The surface this nanobody covers on its target, a gamma-glutamylcyclotransferase from a Vulcanimicrobiota bacterium, is mostly helical. One stretch presents histidines, another mixes glutamates with aliphatic side chains, and strands and loops lie alongside. All structures and outcomes here come from computation, not from an assay.

Target sequence: MAASSAAFVDSVFVYGLLKRGFSLHHHMAQGVFAGTATVQGALCSVGQYPGLVEGAGMVRGEVYRFADIAIALEVLDEIEEYDPSNPEQSEFVRRVRPATFDADKRVVQAWCYVYNRDTKGLAPIKPGVWEQPSP

Starting nanobody: QVQLQESGGGLVQPGGSLRLSCAASGFTVSDRLMRWYRQAPGEEREFVAFILRSDSTTNYADSVKGRFTISRDNGKNTLYLQMNSLKPEDTAVYFCVAPMPYKGDSWGQGTQVTVSS

Backbone model:
């Protein structure tokens, strides 16, 4: 397939509680799992969930495609506490990032929710992957 | 403090109708994305429908589109699922779900719908 909608991004990269096996994954039910992938950046711990921030490292996660991306983003914006009319006050903001699939190194553009608060004092997640916390 | 309680399930013949209710407390249903899911025995939970907080836009799984209608009554703080033209494959426990702050979910206990054939 040529570039997946060069003018239209229908993929979402998730790295936290929306991943398979995590508590919010059911919100991805209308998406089709496309594969595990990485994006450039770093993870920090925001309490019981991670935040993606700018950085030189690699963050590991999952890519999903949605037939109706506009509806999917409306849902995910609410889950991620992103208000498009007030992005500066939002905890997460939505950005497009290149995601590199693990299996074949193919790159797609994907929506990502990037942490939008001060990271001072937040613990880094050095391996760049969010794992299940013990209860 | 947040609680969701489903009701209105029961036994119905194919082609019949039921209306499920989800009474909410501890939050206002119009302020949240509200969803219905269902789970048949031995199956994973399946998305059924949602209604957006922003403009009450609705969305449905293909398997129920045209037969089910999600709605809410803000005066009663209640979410509804009107189910028409029911089929045996609609047999499941139906749950309402709301997103909660700090990336949480609140789930109801579920109500059983059985479509006999």
């Amino acid at each position: 397939m040529a570039a997946s909608s060069a003018a239209f991004v229908d993929s979402v990269f998730v790295y936290g509680l929306l991943k398979r096996g995590f508590s919010l994954h059911h919100h991805m039910a209308q998406g089709v799992f496309a594969g595990t992938a990485t994006v450039q950046g770093a993870l920090c711990s925001v309490g019981q969930y991670p935040g993606l921030v700018e950085g030189a490292g690699m963050v590991r996660g999952e890519v999903y495609r949605f037939a109706d991306i506009a509806i999917a983003l409306e849902v995910l914006d609410e889950i991620e506490e992103y208000d498009p009319s007030n992005p500066e006050q939002s905890e997460f903001v939505r950005r497009v990032r290149p995601a590199t699939f693990d299996a074949d190194k193919r790159v797609v553009q994907a929506w990502c929710y990037v942490y939008n608060r001060d990271t001072k004092g937040l613990a880094p997640i050095k391996p760049g992957v969010w794992e299940q916390p013990s209860p | 403090q947040v609680q969701l309680q489903e009701s209105g399930g029961g036994l119905v013949q194919p082609g019949g109708s039921l209306r499920l209710s989800c009474a909410a407390s501890g939050f206002t249903v119009s302020d949240r994305l509200m969803r219905w899911y269902r789970q048949a025995p031995g199956e994973e939970r399946e998305f059924v429908a949602f209604i957006l907080r922003s403009d009450s836009t609705t969305n449905y799984a293909d398997s129920v589109k045209g037969r089910f209608t999600i709605s809410r009554d803000n005066g009663k703080n209640t979410l509804y699922l009107q189910m028409n033209s029911l089929k045996p494959e609609d047999t499941a426990v139906y749950f309402c779900v709301a997103p909660m702050p700090y990336k949480g979910d609140s789930w109801g206990q579920g109500t059983q719908v059985t479509v006999s054939s």

Numbering runs sequentially along each chain, not by an antibody scheme. Mutations are always in the binder, and each design builds on the current lead, initially the starting nanobody.

The first design changes Y to R at position 102, in CDR3, where the tyrosine only grazes target Y49. This variant is predicted to bind less favorably than the current lead and is set aside. It has no reliable pose, so contacts cannot explain the drop.

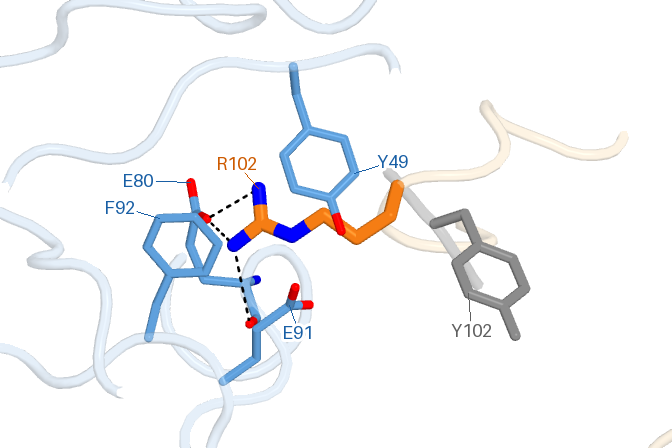
Y to R at position 102 near target Y49, E80, E91 and F92, with the old side chain gray, the new one orange and the target's residues blue. These views use one predicted model apiece and draw its polar contacts as dashes; some don't hold up in repeat predictions, and the text doesn't count them.

The next design pairs Y to R at position 102 with D to E at position 105, also in CDR3. Binder D105 hydrogen-bonds to target H26 and H27 and rests against H26. The predicted grip tightens, and both mutations enter the current lead. E105 keeps those interactions and reaches target L24. R102 now lies against target Y49, hydrogen-bonds to it and to the V46 backbone, and forms a salt bridge with E91. Since the arginine alone fares worse, the longer acid may seat the loop so that R102 can engage.

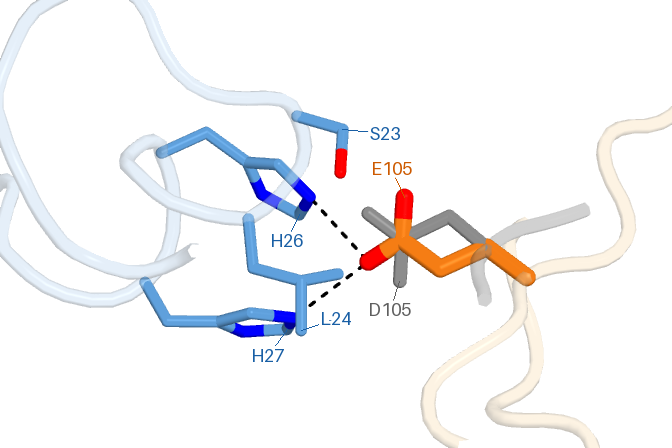
D to E at position 105 beside target S23, L24, H26 and H27.

Another design combines L to P at position 33, in CDR1, with R to K at position 102. Binder L33 touches target E78 and hydrogen-bonds to it through the backbone, while R102 holds target V46, Y49 and E91. The computed binding call is a large loss, and no dependable pose emerges. Proline lacks a backbone NH and lysine has fewer hydrogen-bond donors than arginine, so either could be responsible.

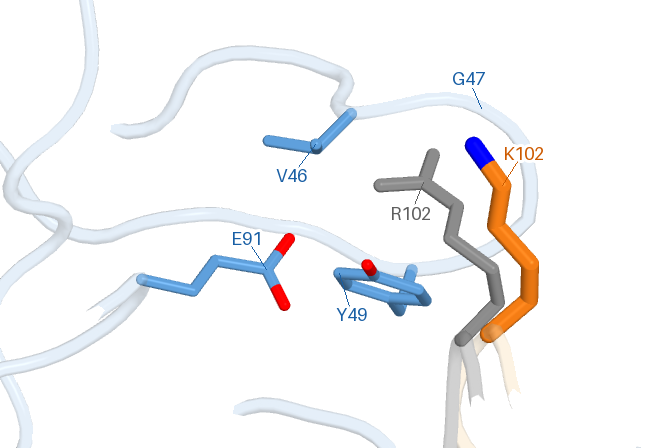
R to K at position 102 with target V46, G47, Y49 and E91.

R to I at position 102 comes next, with K to I at position 103. Alongside the arginine's contacts, binder K103 lies against target L17, L24, Y49 and F92 and pairs with E80. The modelled complex is far less favorable than the current lead, and its pose is uncertain. Isoleucine can form neither salt bridge, which plausibly matters, though the two mutations cannot be separated.

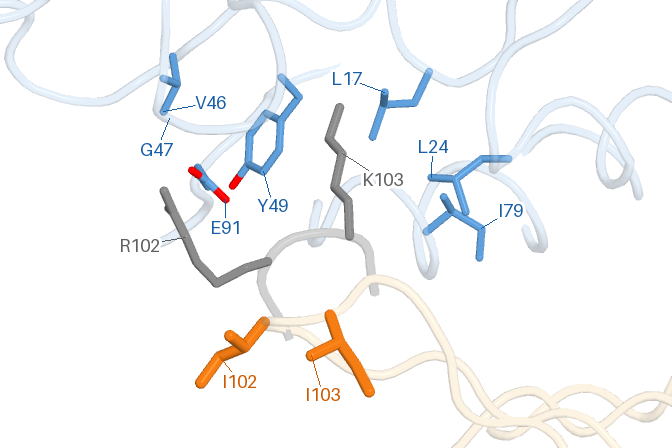
R to I at position 102 and K to I at position 103, overlaid on the earlier pose near target L17, L24, Y49 and E91.

R to I at position 53, in CDR2, is combined with R to K at position 102. Binder R53 leans on target E78 and forms a salt bridge with it, as R102 does with E91. The predicted hold loosens. I53 only brushes E78, and K102 trades the arginine's contacts for a backbone hydrogen bond to target E81. Both salt bridges disappear, a likely cost, and lysine's charge does not appear to reproduce arginine's interactions.

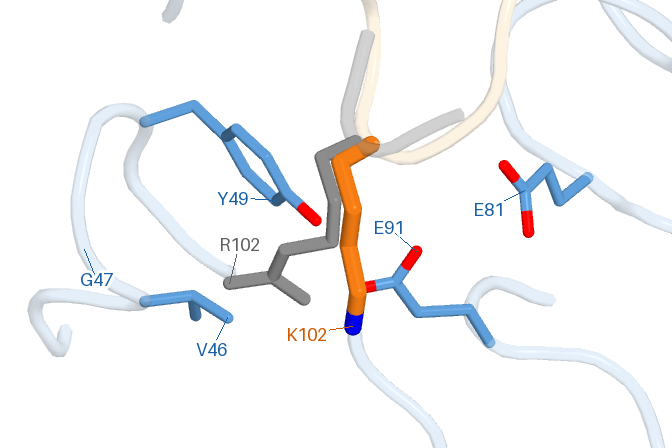
R to K at position 102 among target V46, Y49, E81 and E91.

The following design has R to N at position 32, in CDR1, and E to S at position 105. Binder R32 scarcely meets target E78, whereas E105 engages L24, H26 and H27. The prediction is a large loss in binding, without a trustworthy pose. Serine is probably too short to replace glutamate at the histidines, but the mutation at 32 may contribute.

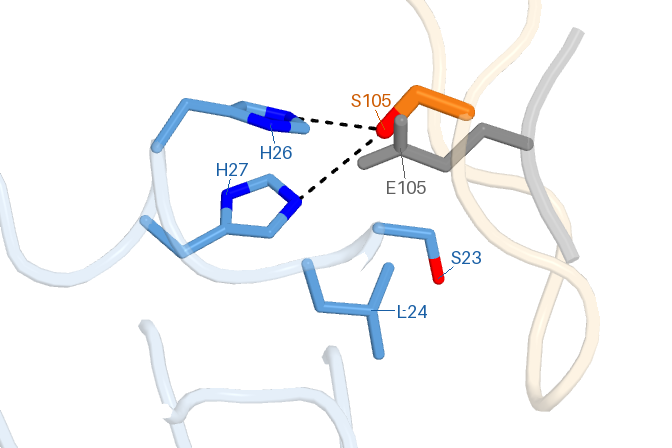
E to S at position 105 beside target S23, L24, H26 and H27.

R to I at position 102 returns, now with K to A at position 103. The original residues pair with target E91 and E80 respectively, and both contact Y49. This variant is computed to bind far less favorably than the current lead and finds no convincing pose. With either a small or a branched residue at 103, stripping both charges fares badly, suggesting that this patch needs more than hydrophobic cover.

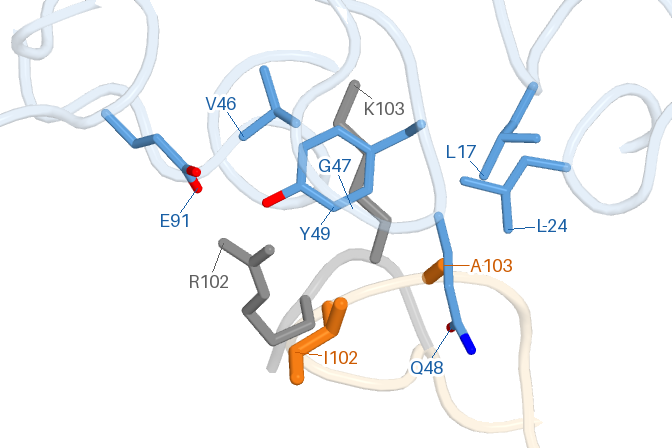
R to I at position 102 and K to A at position 103 near target L17, L24, Y49 and E91.

S to G at position 56, in CDR2, accompanies G to R at position 104, in CDR3. Neither original residue has a steady contact with the target. The computed grip tightens, and the pair is carried forward. The new residues make no lasting contact either, although binder P99 now touches target E78. The contacts do not really explain the gain.

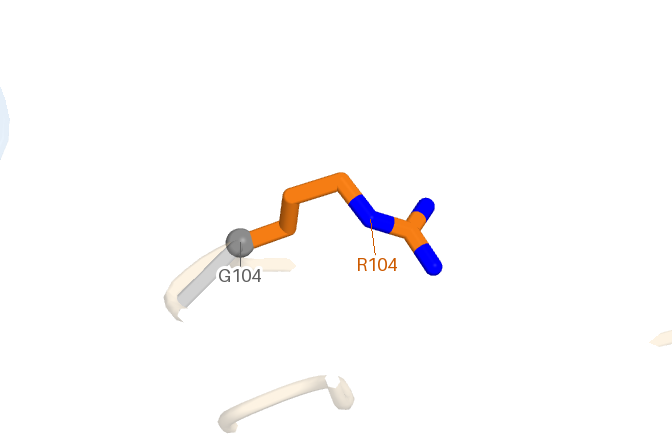
G to R at position 104, with no target residue close enough to be drawn.

Next is P to L at position 99, the CDR3 proline resting on target E78. The predicted binding call is a gain, and this becomes the current lead. L99 packs against target I79, a natural partner for an aliphatic side chain. Nearby, binder L52 adds contact with target V75 and E78 and R53 gains a backbone hydrogen bond to E78, while L33 lets go of both target residues. The benefit may come from this repacking as well as from the leucine itself.

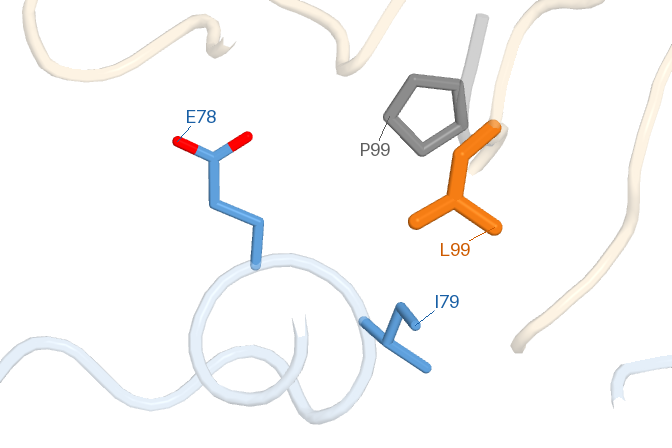
P to L at position 99 next to target E78 and I79.

L to F at position 99 replaces the leucine lying against target I79. In the modelled complex, the variant binds about as favorably as the current lead, so leucine stays. F99 keeps I79 and extends to target L24. The site seems to have room for a ring without rewarding it.

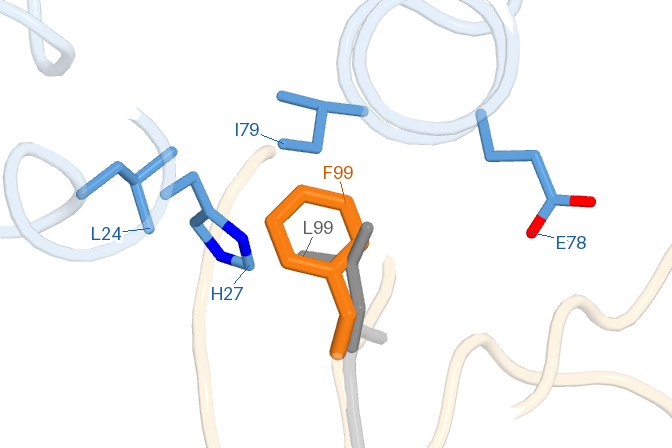
L to F at position 99 with target L24, H27, E78 and I79.

L to K at position 52 alters a CDR2 residue that sits against target E74, V75 and E78. The grip is predicted to loosen. K52 still touches both glutamates, and binder D55 no longer sits close to the like charge of E74, but the V75 contact goes and no salt bridge appears. Despite its acidic neighbors, this spot probably needs nonpolar packing.

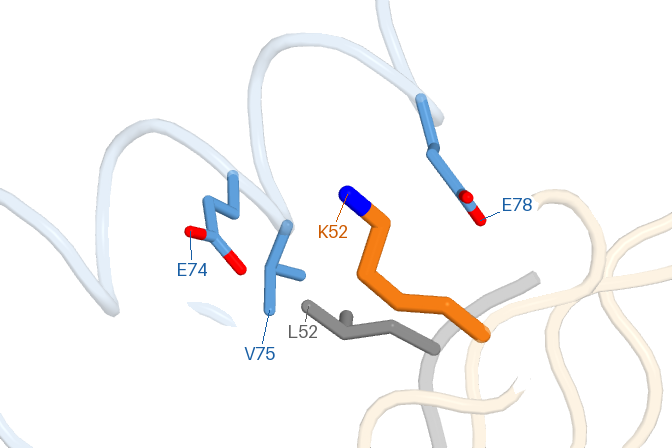
L to K at position 52 facing target E74, V75 and E78.

S to R at position 54, in CDR2, comes with L to Y at position 99. Binder S54 hydrogen-bonds to target E78 through both side chain and backbone, and L99 contacts I79. The computed call is essentially no change, and neither mutation is kept. R54 retains only the backbone bond. Y99 touches target L24 and I79 and hydrogen-bonds to the I79 backbone. The effects may cancel, or both may be small.

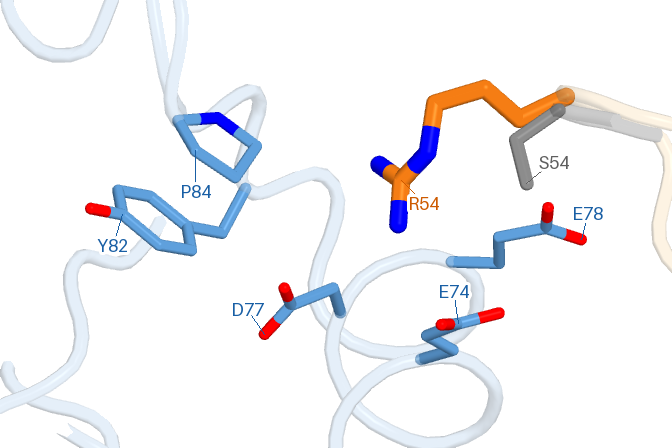
S to R at position 54 near target E74, D77, E78, Y82 and P84.

S to K at position 54 is then paired with M to L at position 100, in CDR3. The serine has its bonds to target E78, and the methionine has no steady partner. This variant is predicted to bind more favorably than the current lead, which it replaces. K54 keeps just the backbone bond, L100 stays clear of the target, and binder R53 stops packing against E78. Positive charge near the acidic helix could help, but arginine at 54 brought no net gain in its pairing, and neither mutation can be credited alone.

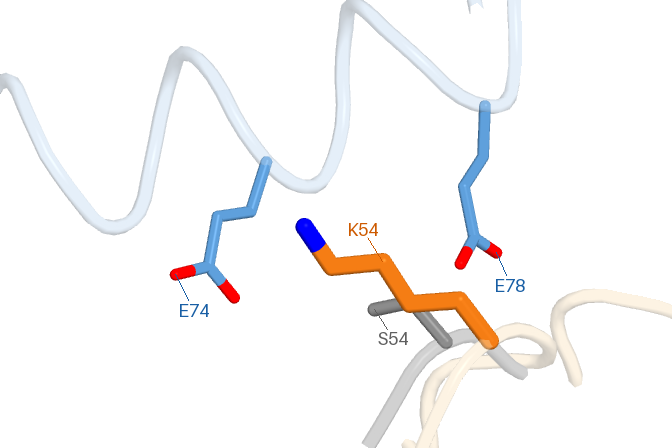
S to K at position 54 near target E74 and E78.

R to I at position 53 is now tested by itself, at a point where the arginine makes only a backbone hydrogen bond to target E78. The modelled grip loosens. I53 keeps that bond and packs against E78, and binder N59 gains a hydrogen bond to target Q30. These contacts do not account for the loss, which may reflect reduced positive charge near an acidic surface.

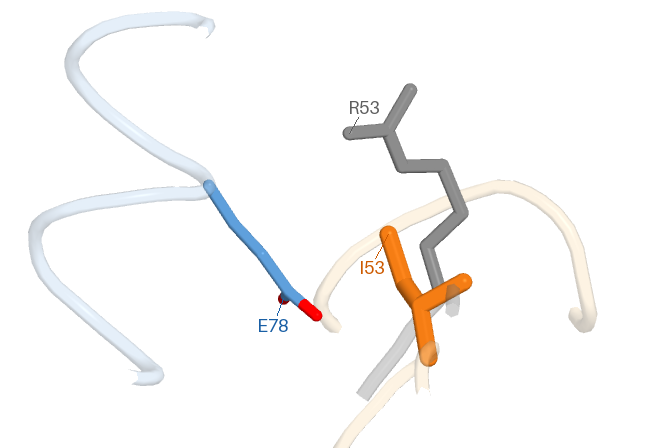
R to I at position 53 beside target E78.

A further design joins D to I at position 31, in CDR1, to R to I at position 53. Binder D31 has no steady target contact, and R53 has its backbone bond to target E78. The predicted call is a gain, and both mutations are adopted. Neither isoleucine holds the target. Instead, binder R32 and K54 form salt bridges with E78 and R32 also bonds to its backbone, while L52's packing and K54's backbone bond to E78 lapse. Because I53 alone fares worse, the mutation at 31 makes the difference in this background, perhaps by removing an acid that competes with E78 for nearby basic residues.

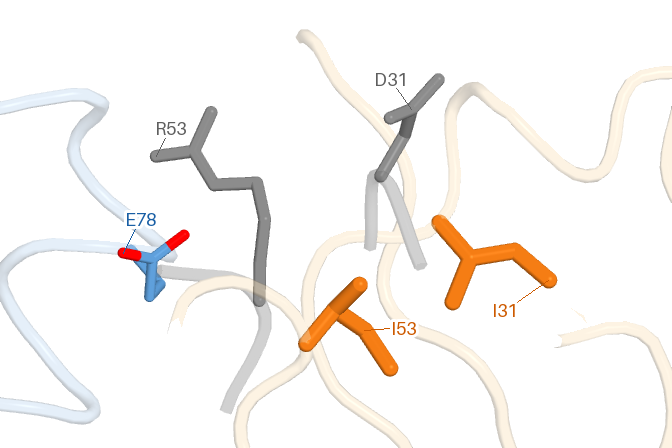
D to I at position 31 and R to I at position 53, with target E78.

F to W at position 50 enlarges the CDR2 ring that covers target I71 and V75. The variant is expected to bind about as favorably as the current lead, and phenylalanine is retained. W50 covers the same residues, so the larger ring apparently adds little.

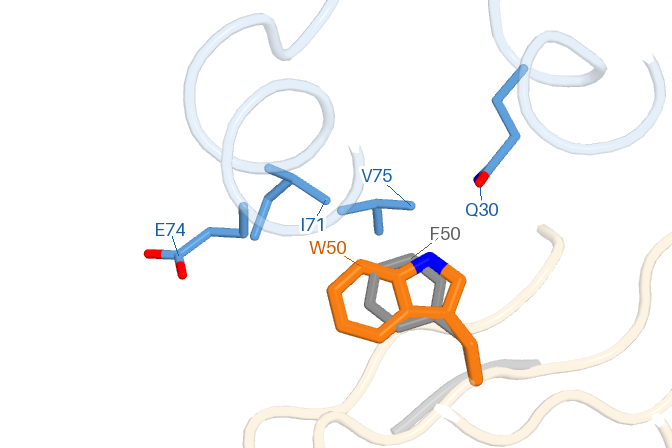
F to W at position 50 with target Q30, I71, E74 and V75.

The best design overall is the one completed by the isoleucines at 31 and 53. It also carries K54, G56, L99, L100, R102, R104 and E105. It is predicted to bind far better than the starting nanobody, and its modelled interface is confident.

Final nanobody: QVQLQESGGGLVQPGGSLRLSCAASGFTVSIRLMRWYRQAPGEEREFVAFILIKDGTTNYADSVKGRFTISRDNGKNTLYLQMNSLKPEDTAVYFCVALLPRKRESWGQGTQVTVSS

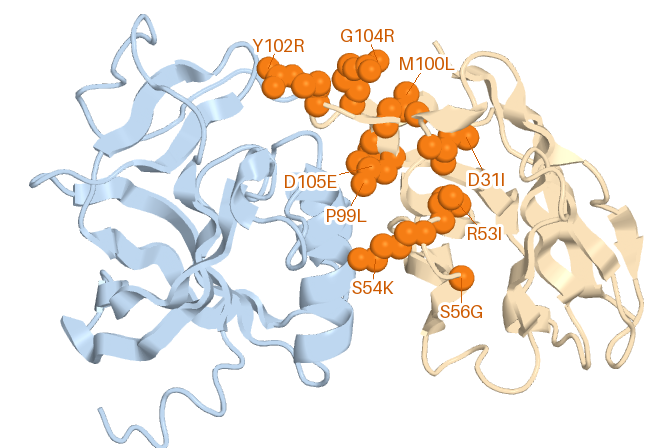
The whole final complex, with the target pale blue, the binder pale orange and the side chains that differ from the start as orange spheres.

For this target, the predictions favor a CDR3 with long charged side chains. Arginine at 102 spans target Y49 and E91, lysine at 103 crosses a hydrophobic patch to reach E80, and glutamate at 105 meets H26 and H27. Binder R35, Y37 and W107 also engage those histidines, though they were never varied.

Along the acidic helix, the predictions favor nonpolar residues over target I71, V75 and I79: an aromatic ring at binder position 50 and leucine at 52 and 99, with larger rings at 50 or 99 offering no clear advantage. Basic residues at 32 and 54 pair with target E78, helped apparently by the absence of an acid at 31. The models argue against lysine at 52, removing both charges at 102 and 103, and introducing R102 or I53 without its companion mutation. Lysine at 102, proline at 33, asparagine at 32 and serine at 105 also merit caution, although each was seen only alongside another mutation.